# Antibody Fv variants against PhnG

The starting design was an antibody Fv modelled across helices, strands and loops of the bacterial phosphonate C-P lyase system protein PhnG.

Target: MKYDADYVMCECPLEPLKGFVEEIEKDYPVRVVKSPDVCLTMVRAEDSLEKQEFYLGEVLTTECEVEVQGEAGYGLCIGEEPVRGYCIAVMDALVRCASDDRRIKEFLDGQSEAVHQSEKEEYARSLQTRVDFKLMEED

Starting design: VH: EVQLQQSGPELVKPGASVKMSCKASGYYSDKHAINWVKQSHGKSLEWIGRIHPALDQIFYNQKFKGKATLTVDKSSRTAHMELRSLTSADSALYFCVRSSDPRINIMLYWGQGTTVTVSS VL: DILLTQSPAILSVSPGERVSFSCRASQSLLPFLHWYQQRTNGSPRLVIKYINQLESGIPSRFSGSGSGTDFTLSINSVESEDIADYYCQQNYSFPFTFGGGTKLEIK

Computed backbone of the complex, before any changes:
Amino acid sequence: MKYDADYVMCECPLEPLKGFVEEIEKDYPVRVVKSPDVCLTMVRAEDSLEKQEFYLGEVLTTECEVEVQGEAGYGLCIGEEPVRGYCIAVMDALVRCASDDRRIKEFLDGQSEAVHQSEKEEYARSLQTRVDFKLMEED
Amino acid sequence: EVQLQQSGPELVKPGASVKMSCKASGYYSDKHAINWVKQSHGKSLEWIGRIHPALDQIFYNQKFKGKATLTVDKSSRTAHMELRSLTSADSALYFCVRSSDPRINIMLYWGQGTTVTVSS
Amino acid sequence: DILLTQSPAILSVSPGERVSFSCRASQSLLPFLHWYQQRTNGSPRLVIKYINQLESGIPSRFSGSGSGTDFTLSINSVESEDIADYYCQQNYSFPFTFGGGTKLEIK
């Protein structure tokens, strides 16, 4: 849907995100499918010239899966951030099951603007130079 | 099925220390966090802390810092908690608790508890 | 620390009645609120996780509801085996905390 929503949710301030999710849940009951928990996630990389995979290391990640009105929502963020992981998962489900609710698009657009305005040393660009998420599609 | 076996009751004098154990049987993994919970006189539950062997992480409730020490002996699959400088306020039932899966942060599998009685 | 306040301290009901347990948090917990049952001389047992998800092996007469700071555990037709203390617990932030408990009595 535009500017990578996953990136925005990983970089936006947590307090507004928590507040929005708390309010929207009054209208959209959420079921936790896979609890937000921290694990070591294997990171692989590929040499873009030779196309060879190699093991880069492991990072701490938080993963969460929820369901809202029959739609799955997935949250993934770096570090031990169970609350952010949950909020990302909820927002992921809502963009699909509640696409006609203007509050959701308006919130995401507002956070995208906030991240855009304050962003210069974009963490995703830093991650892209060391970790190519495109490589995970080959699994 | 996971079963946690805790060491037996302890009767100790004020000022002493006690070290209790919690051993998992069945499925063995150092990727599960072990929590410890205090229950005072059959009612009040207090989380003491969490140790995660694979991450080398220990979190303490600030209330129990300096009182409790959490360790794990990975070779024997045994978690330990030591309580020091015991007072009558430390008399309680102490549980070890494990999650069902390394990715689930829910206190699910409870040991039977270790009773500590501090008396003069 | 997040304070969990349970009320009432004791619930006395007849078999077959509906009963509800209240837990109020000092701040929003999102879904990070769970319910435990502890029978006399037993260890706590998880009943409900994440507000409203029934744990495997728990009878369907148990249910959970609520959001934000106000949460409810319900038993829609109480049976004698439900005599126990019930605790809410949060894992939203460290330190994890429990409510003070509500004792369920039959009579």

Binder residues carry H: (heavy chain) or L: (light chain), target residues have no prefix, and numbering is sequential along each chain.

CDR-L1 covered a largely nonpolar patch formed by V32, P36, P82, V83 and Y86, and reached E22. It was flanked by L:Y50 against S35 and P36, and L:Y92 against K18 and V83. On the heavy side, H:R50 formed a salt bridge with E80, H:L55 lay on L40 and L60, and H:R103 rested against D37.

Structures and binding outcomes alike were computed, not measured. Each mutant was made from the best design so far, called the template, and compared with it.

(1) L:F94Y in CDR-L3 was predicted to diminish binding. Neither ring held a steady contact with the target. Elsewhere, H:R103 gained a backbone hydrogen bond with V38 and a contact with C39, so the contacts did not explain the cost of the added hydroxyl. The template kept L:F94.

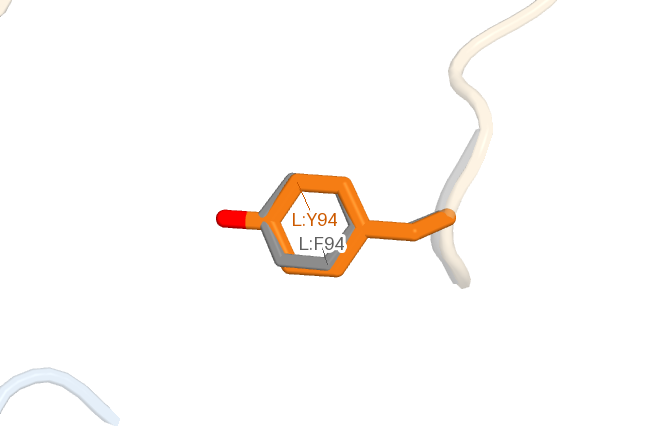
L:F94Y with the old binder laid onto the new pose and no target residue near enough to draw; close-ups show old side chains in gray, new ones in orange and target residues in blue. Here and below, any dashes link polar atoms that lie close in one sampled model; only those that persist from model to model count as bonds in the text.

(2) H:D101H in CDR-H3 was predicted to diminish binding sharply and was dropped. The aspartate had no steady target partner, yet the mutant could not be placed reliably on PhnG. The carboxylate may have helped shape the loop, a role that interface contacts would not reveal.

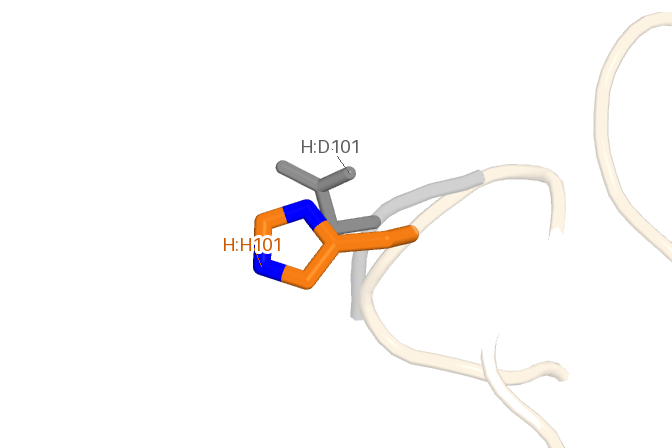
H:D101H laid onto the template's pose, with no target residue in drawing range.

(3) Together, L:L30G and L:Y50L greatly diminished predicted binding, and neither was kept. L:L30 in CDR-L1 had leaned on helix residues E22 and Y86, and L:Y50 in CDR-L2 on loop residues S35 and P36. The mutant's position was uncertain. Losing a side chain and an aromatic ring probably thinned the packing, but their effects could not be separated.

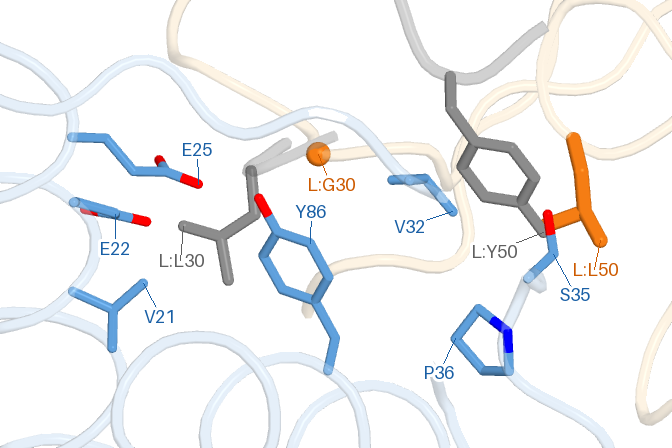
L:L30G and L:Y50L with V21, E22, E25, V32, S35, P36 and Y86.

(4) L:P31E in CDR-L1 was predicted to diminish binding severely. Proline had sat against V32 and Y86, whereas glutamate yielded no dependable model of the complex. A charge was plausibly unwelcome on this nonpolar surface, with acidic E25 nearby. The template stayed as it was.

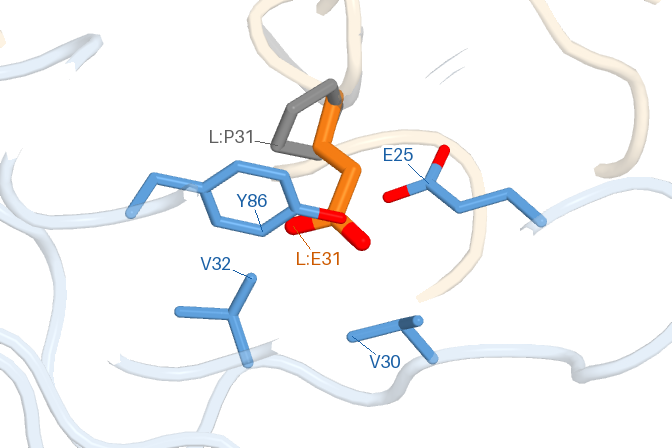
L:P31E laid onto the template's pose, beside E25, V30, V32 and Y86.

(5) L:P31V with L:F32V left predicted binding about the same. L:V31 kept Y86 and exchanged V32 for P36, while L:V32 only grazed V83, where phenylalanine had covered P36, P82, V83 and Y86. The Fv shifted: L:Y50 traded S35 for P82, L:N52 hydrogen-bonded to S35, and the H:R50 salt bridge to E80 broke. The new contacts may have offset the losses. The pair was not carried forward.

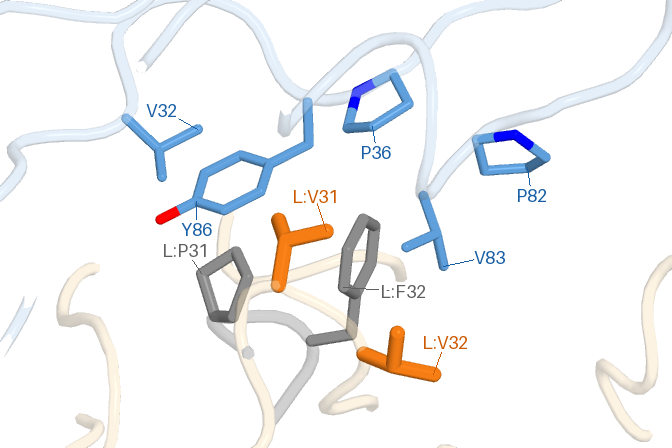
L:P31V and L:F32V with V32, P36, P82, V83 and Y86.

(6) Combining L:P31F and L:Y50P was predicted to diminish binding greatly, so the template stood. L:P31 had contacted V32 and Y86, and L:Y50 had contacted S35 and P36; the mutant found no convincing placement. Phenylalanine may have been too bulky, or proline may have distorted CDR-L2 while removing its aromatic contact.

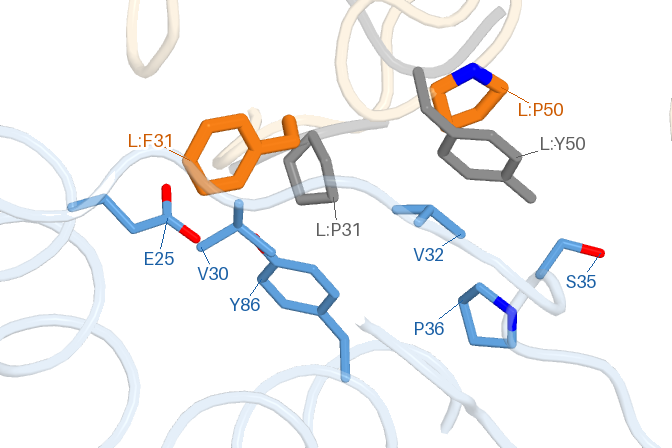
L:Y50P and L:P31F laid onto the template's pose, near E25, V30, V32, S35, P36 and Y86.

(7) H:P102V plus L:Y92D steeply diminished predicted binding and was discarded. H:P102 in CDR-H3 had only brushed D37 and V38, while L:Y92 in CDR-L3 had rested on K18 and V83. The new complex was too uncertain to interpret. Aspartate would be a poor substitute for the ring against V83, although losing proline's restraint on CDR-H3 could also have mattered.

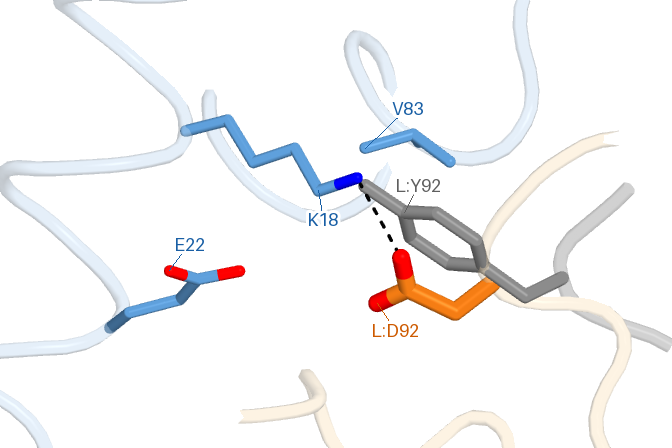
L:Y92D with K18, E22 and V83.

(8) H:F59D in CDR-H2 made little difference to predicted binding. Phenylalanine had scarcely reached E80, and aspartate held no steady contact, suggesting a peripheral position. L:L30 picked up a contact with V21. The template retained H:F59.

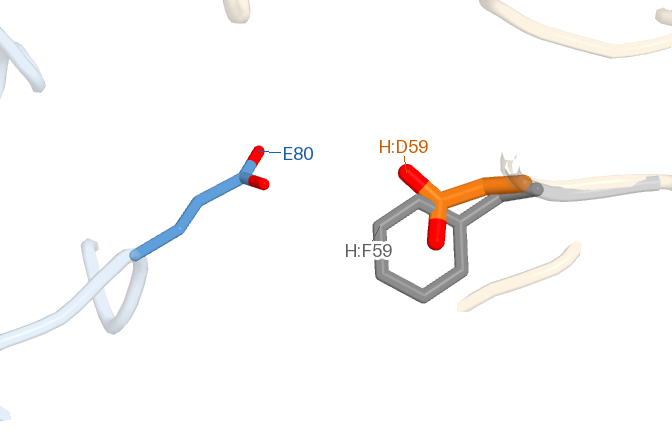
H:F59D near E80, with the old binder laid onto the new pose.

(9) H:R103N in CDR-H3 was predicted to boost binding. Arginine had lain against D37 without forming a salt bridge. Asparagine instead touched S35 and hydrogen-bonded to the P36 backbone, while H:P102 settled against D37. A short polar side chain apparently suited this exposed stretch of backbone better than a long charged one. This mutant became the template.

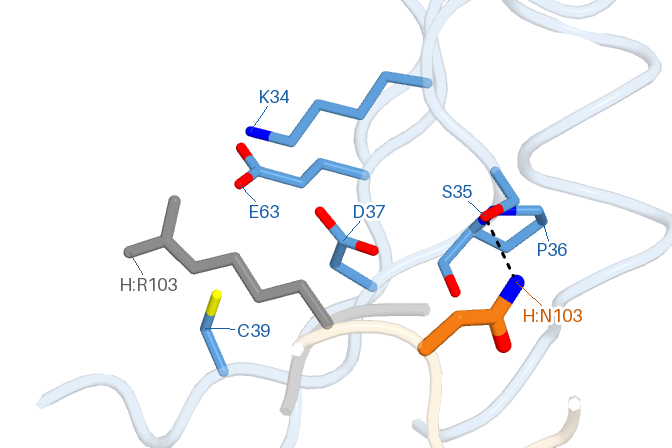
H:R103N with K34, S35, P36, D37, C39 and E63.

(10) H:H52L in CDR-H2 and H:N105R in CDR-H3 jointly boosted predicted binding. H:H52 had lacked a steady partner, whereas leucine met L60 on a strand. H:N105 had hydrogen-bonded to E80; arginine formed a salt bridge there and also stretched along V38 and P82. Elsewhere, H:K31 gained a salt bridge with E58, and H:N103 added hydrogen bonds to D37 and the V38 backbone. H:P102 lost its packing against D37, and L:Q53 let go of V32. Both nonpolar burial and charge pairing could have contributed, though neither replacement was tested alone. Both entered the template.

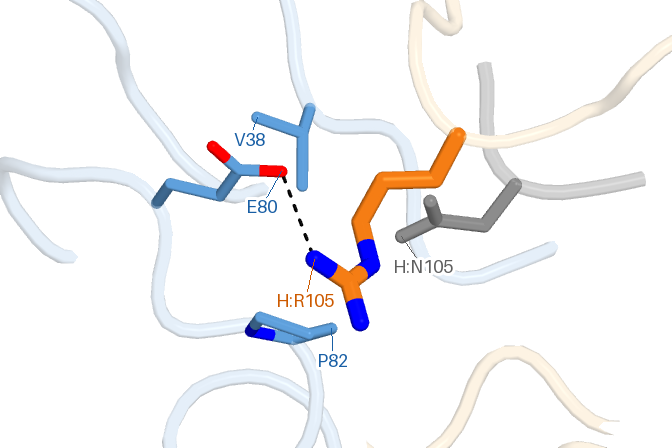
H:N105R with V38, E80 and P82.

(11) H:P102S with L:P31I was predicted to boost binding, and the pair was carried forward. H:P102 had by now been resting on C39, while serine only skimmed D37, V38 and C39. L:I31 preserved proline's contacts with V32 and Y86 and added P36, and L:Y92 regained packing against K18. Isoleucine may have filled the nonpolar patch more fully, but a more flexible CDR-H3 could have helped too.

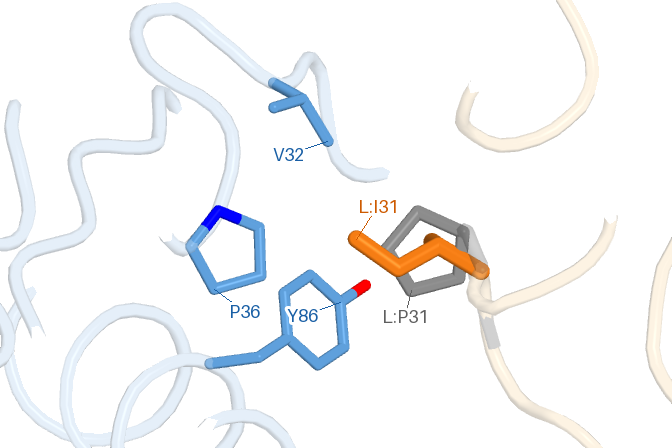
L:P31I with V32, P36 and Y86.

(12) With L:I31Y and L:Y50Q, predicted binding was greatly diminished. L:Y31 still met V32 and Y86 and added a hydrogen bond to the V30 backbone, and L:Q50 still met S35. However, both positions lost P36, and L:F32 lost Y86. The new bond apparently could not repay the lost packing, and neither replacement was kept.

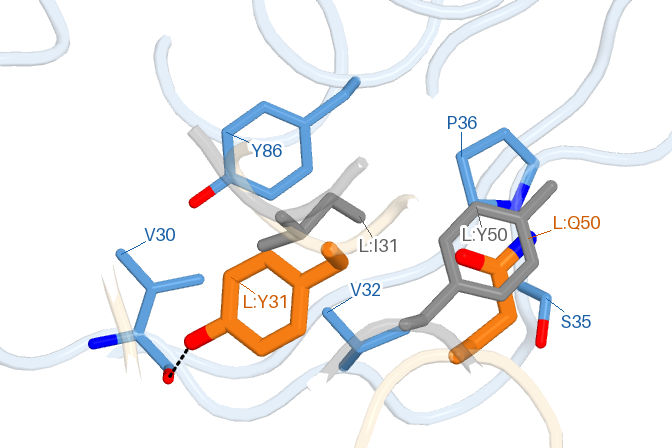
L:I31Y and L:Y50Q with V30, V32, S35, P36 and Y86.

(13) H:S102E and H:N103T were predicted to leave binding essentially unchanged. Like serine, H:E102 made only glancing contact with D37, V38 and C39. H:T103 kept the packing against D37 and the hydrogen bond to the V38 backbone, but lacked asparagine's bonds to P36 and D37. Those two bonds may have been dispensable in this pairing. The template was retained.

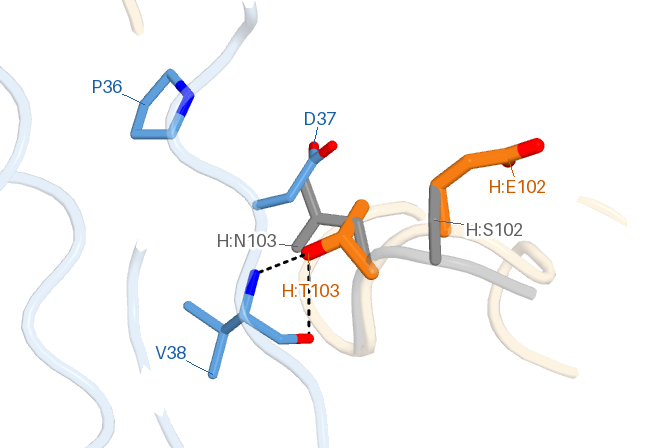
H:N103T and H:S102E with P36, D37 and V38.

(14) After H:F59N, predicted binding held roughly level. The faint contact with E80 disappeared, as it had with aspartate, again suggesting that this ring contributed little. The replacement was not adopted.

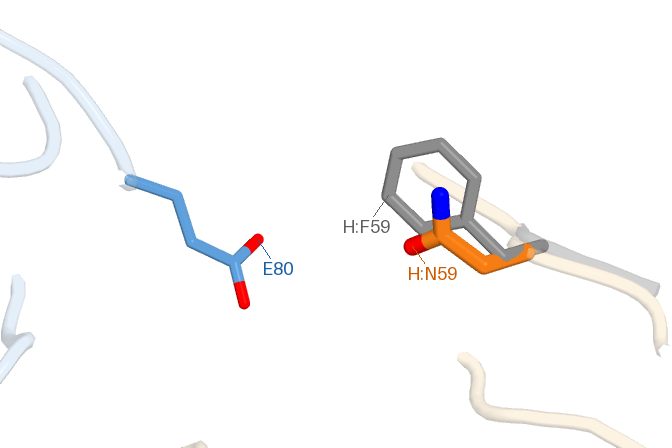
H:F59N near E80.

(15) L:F32Y was predicted to diminish binding sharply and was set aside. Tyrosine kept P36, P82 and V83 and hydrogen-bonded to the P82 backbone, but lost Y86. Accommodating the hydroxyl may have displaced the ring or carried a desolvation cost. Losing Y86 was probably not the whole reason, since L:V32 had also lacked that contact in the shifted pose of mutant 5.

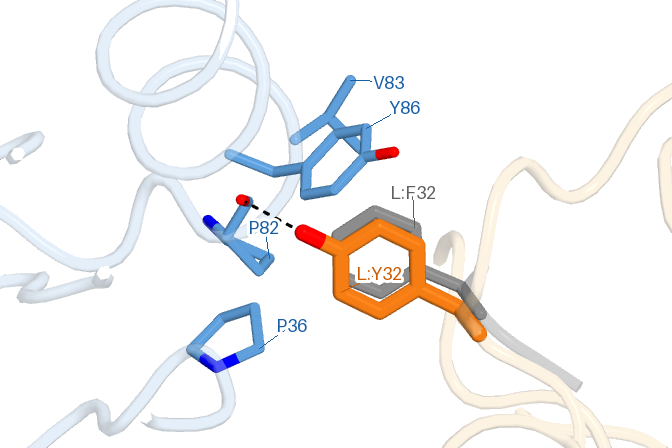
L:F32Y with P36, P82, V83 and Y86.

The best design overall was mutant 11, carrying H:H52L, H:P102S, H:R103N, H:N105R and L:P31I. Together these replacements were predicted to boost binding greatly over the start, and the interface was modelled with confidence.

Final design: VH: EVQLQQSGPELVKPGASVKMSCKASGYYSDKHAINWVKQSHGKSLEWIGRILPALDQIFYNQKFKGKATLTVDKSSRTAHMELRSLTSADSALYFCVRSSDSNIRIMLYWGQGTTVTVSS VL: DILLTQSPAILSVSPGERVSFSCRASQSLLIFLHWYQQRTNGSPRLVIKYINQLESGIPSRFSGSGSGTDFTLSINSVESEDIADYYCQQNYSFPFTFGGGTKLEIK

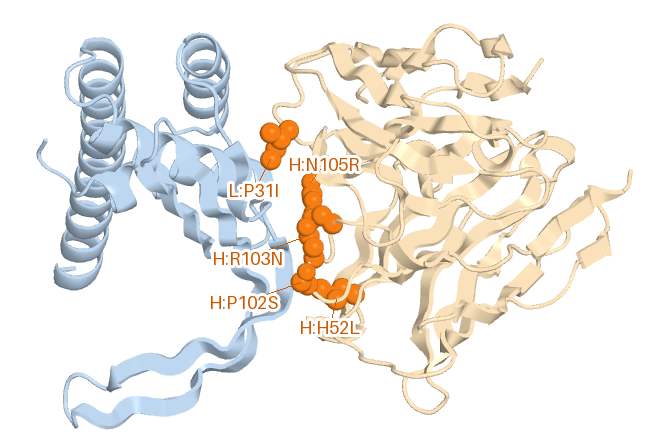
The whole final complex, with the target in pale blue, the binder in pale orange and side chains that differ from the start as orange spheres.

On the light chain, the predictions favored nonpolar coverage of V32, P36, P82, V83 and Y86, using aliphatic side chains at L:30 and L:31, phenylalanine at L:32, and tyrosines at L:50 and L:92. Support for L:L30, L:I31 and both tyrosines came from contacts and paired replacements only.

On the heavy chain, they favored a short polar residue at H:103 to hydrogen-bond to the target backbone, beside the backbone pairing of H:I104 with V38. The preferred model also had leucines at H:52 and H:55 over L60, and positive charges facing acidic residues: H:R50 and H:R105 at E80, and H:K31 at E58. H:59 and H:102 had room for variation.

The predictions disfavored glutamate at L:31, an added hydroxyl at L:32, and large aromatics at L:31 combined with loss of L:Y50. They also favored keeping H:D101 and L:F94, even though neither had a steady contact with PhnG.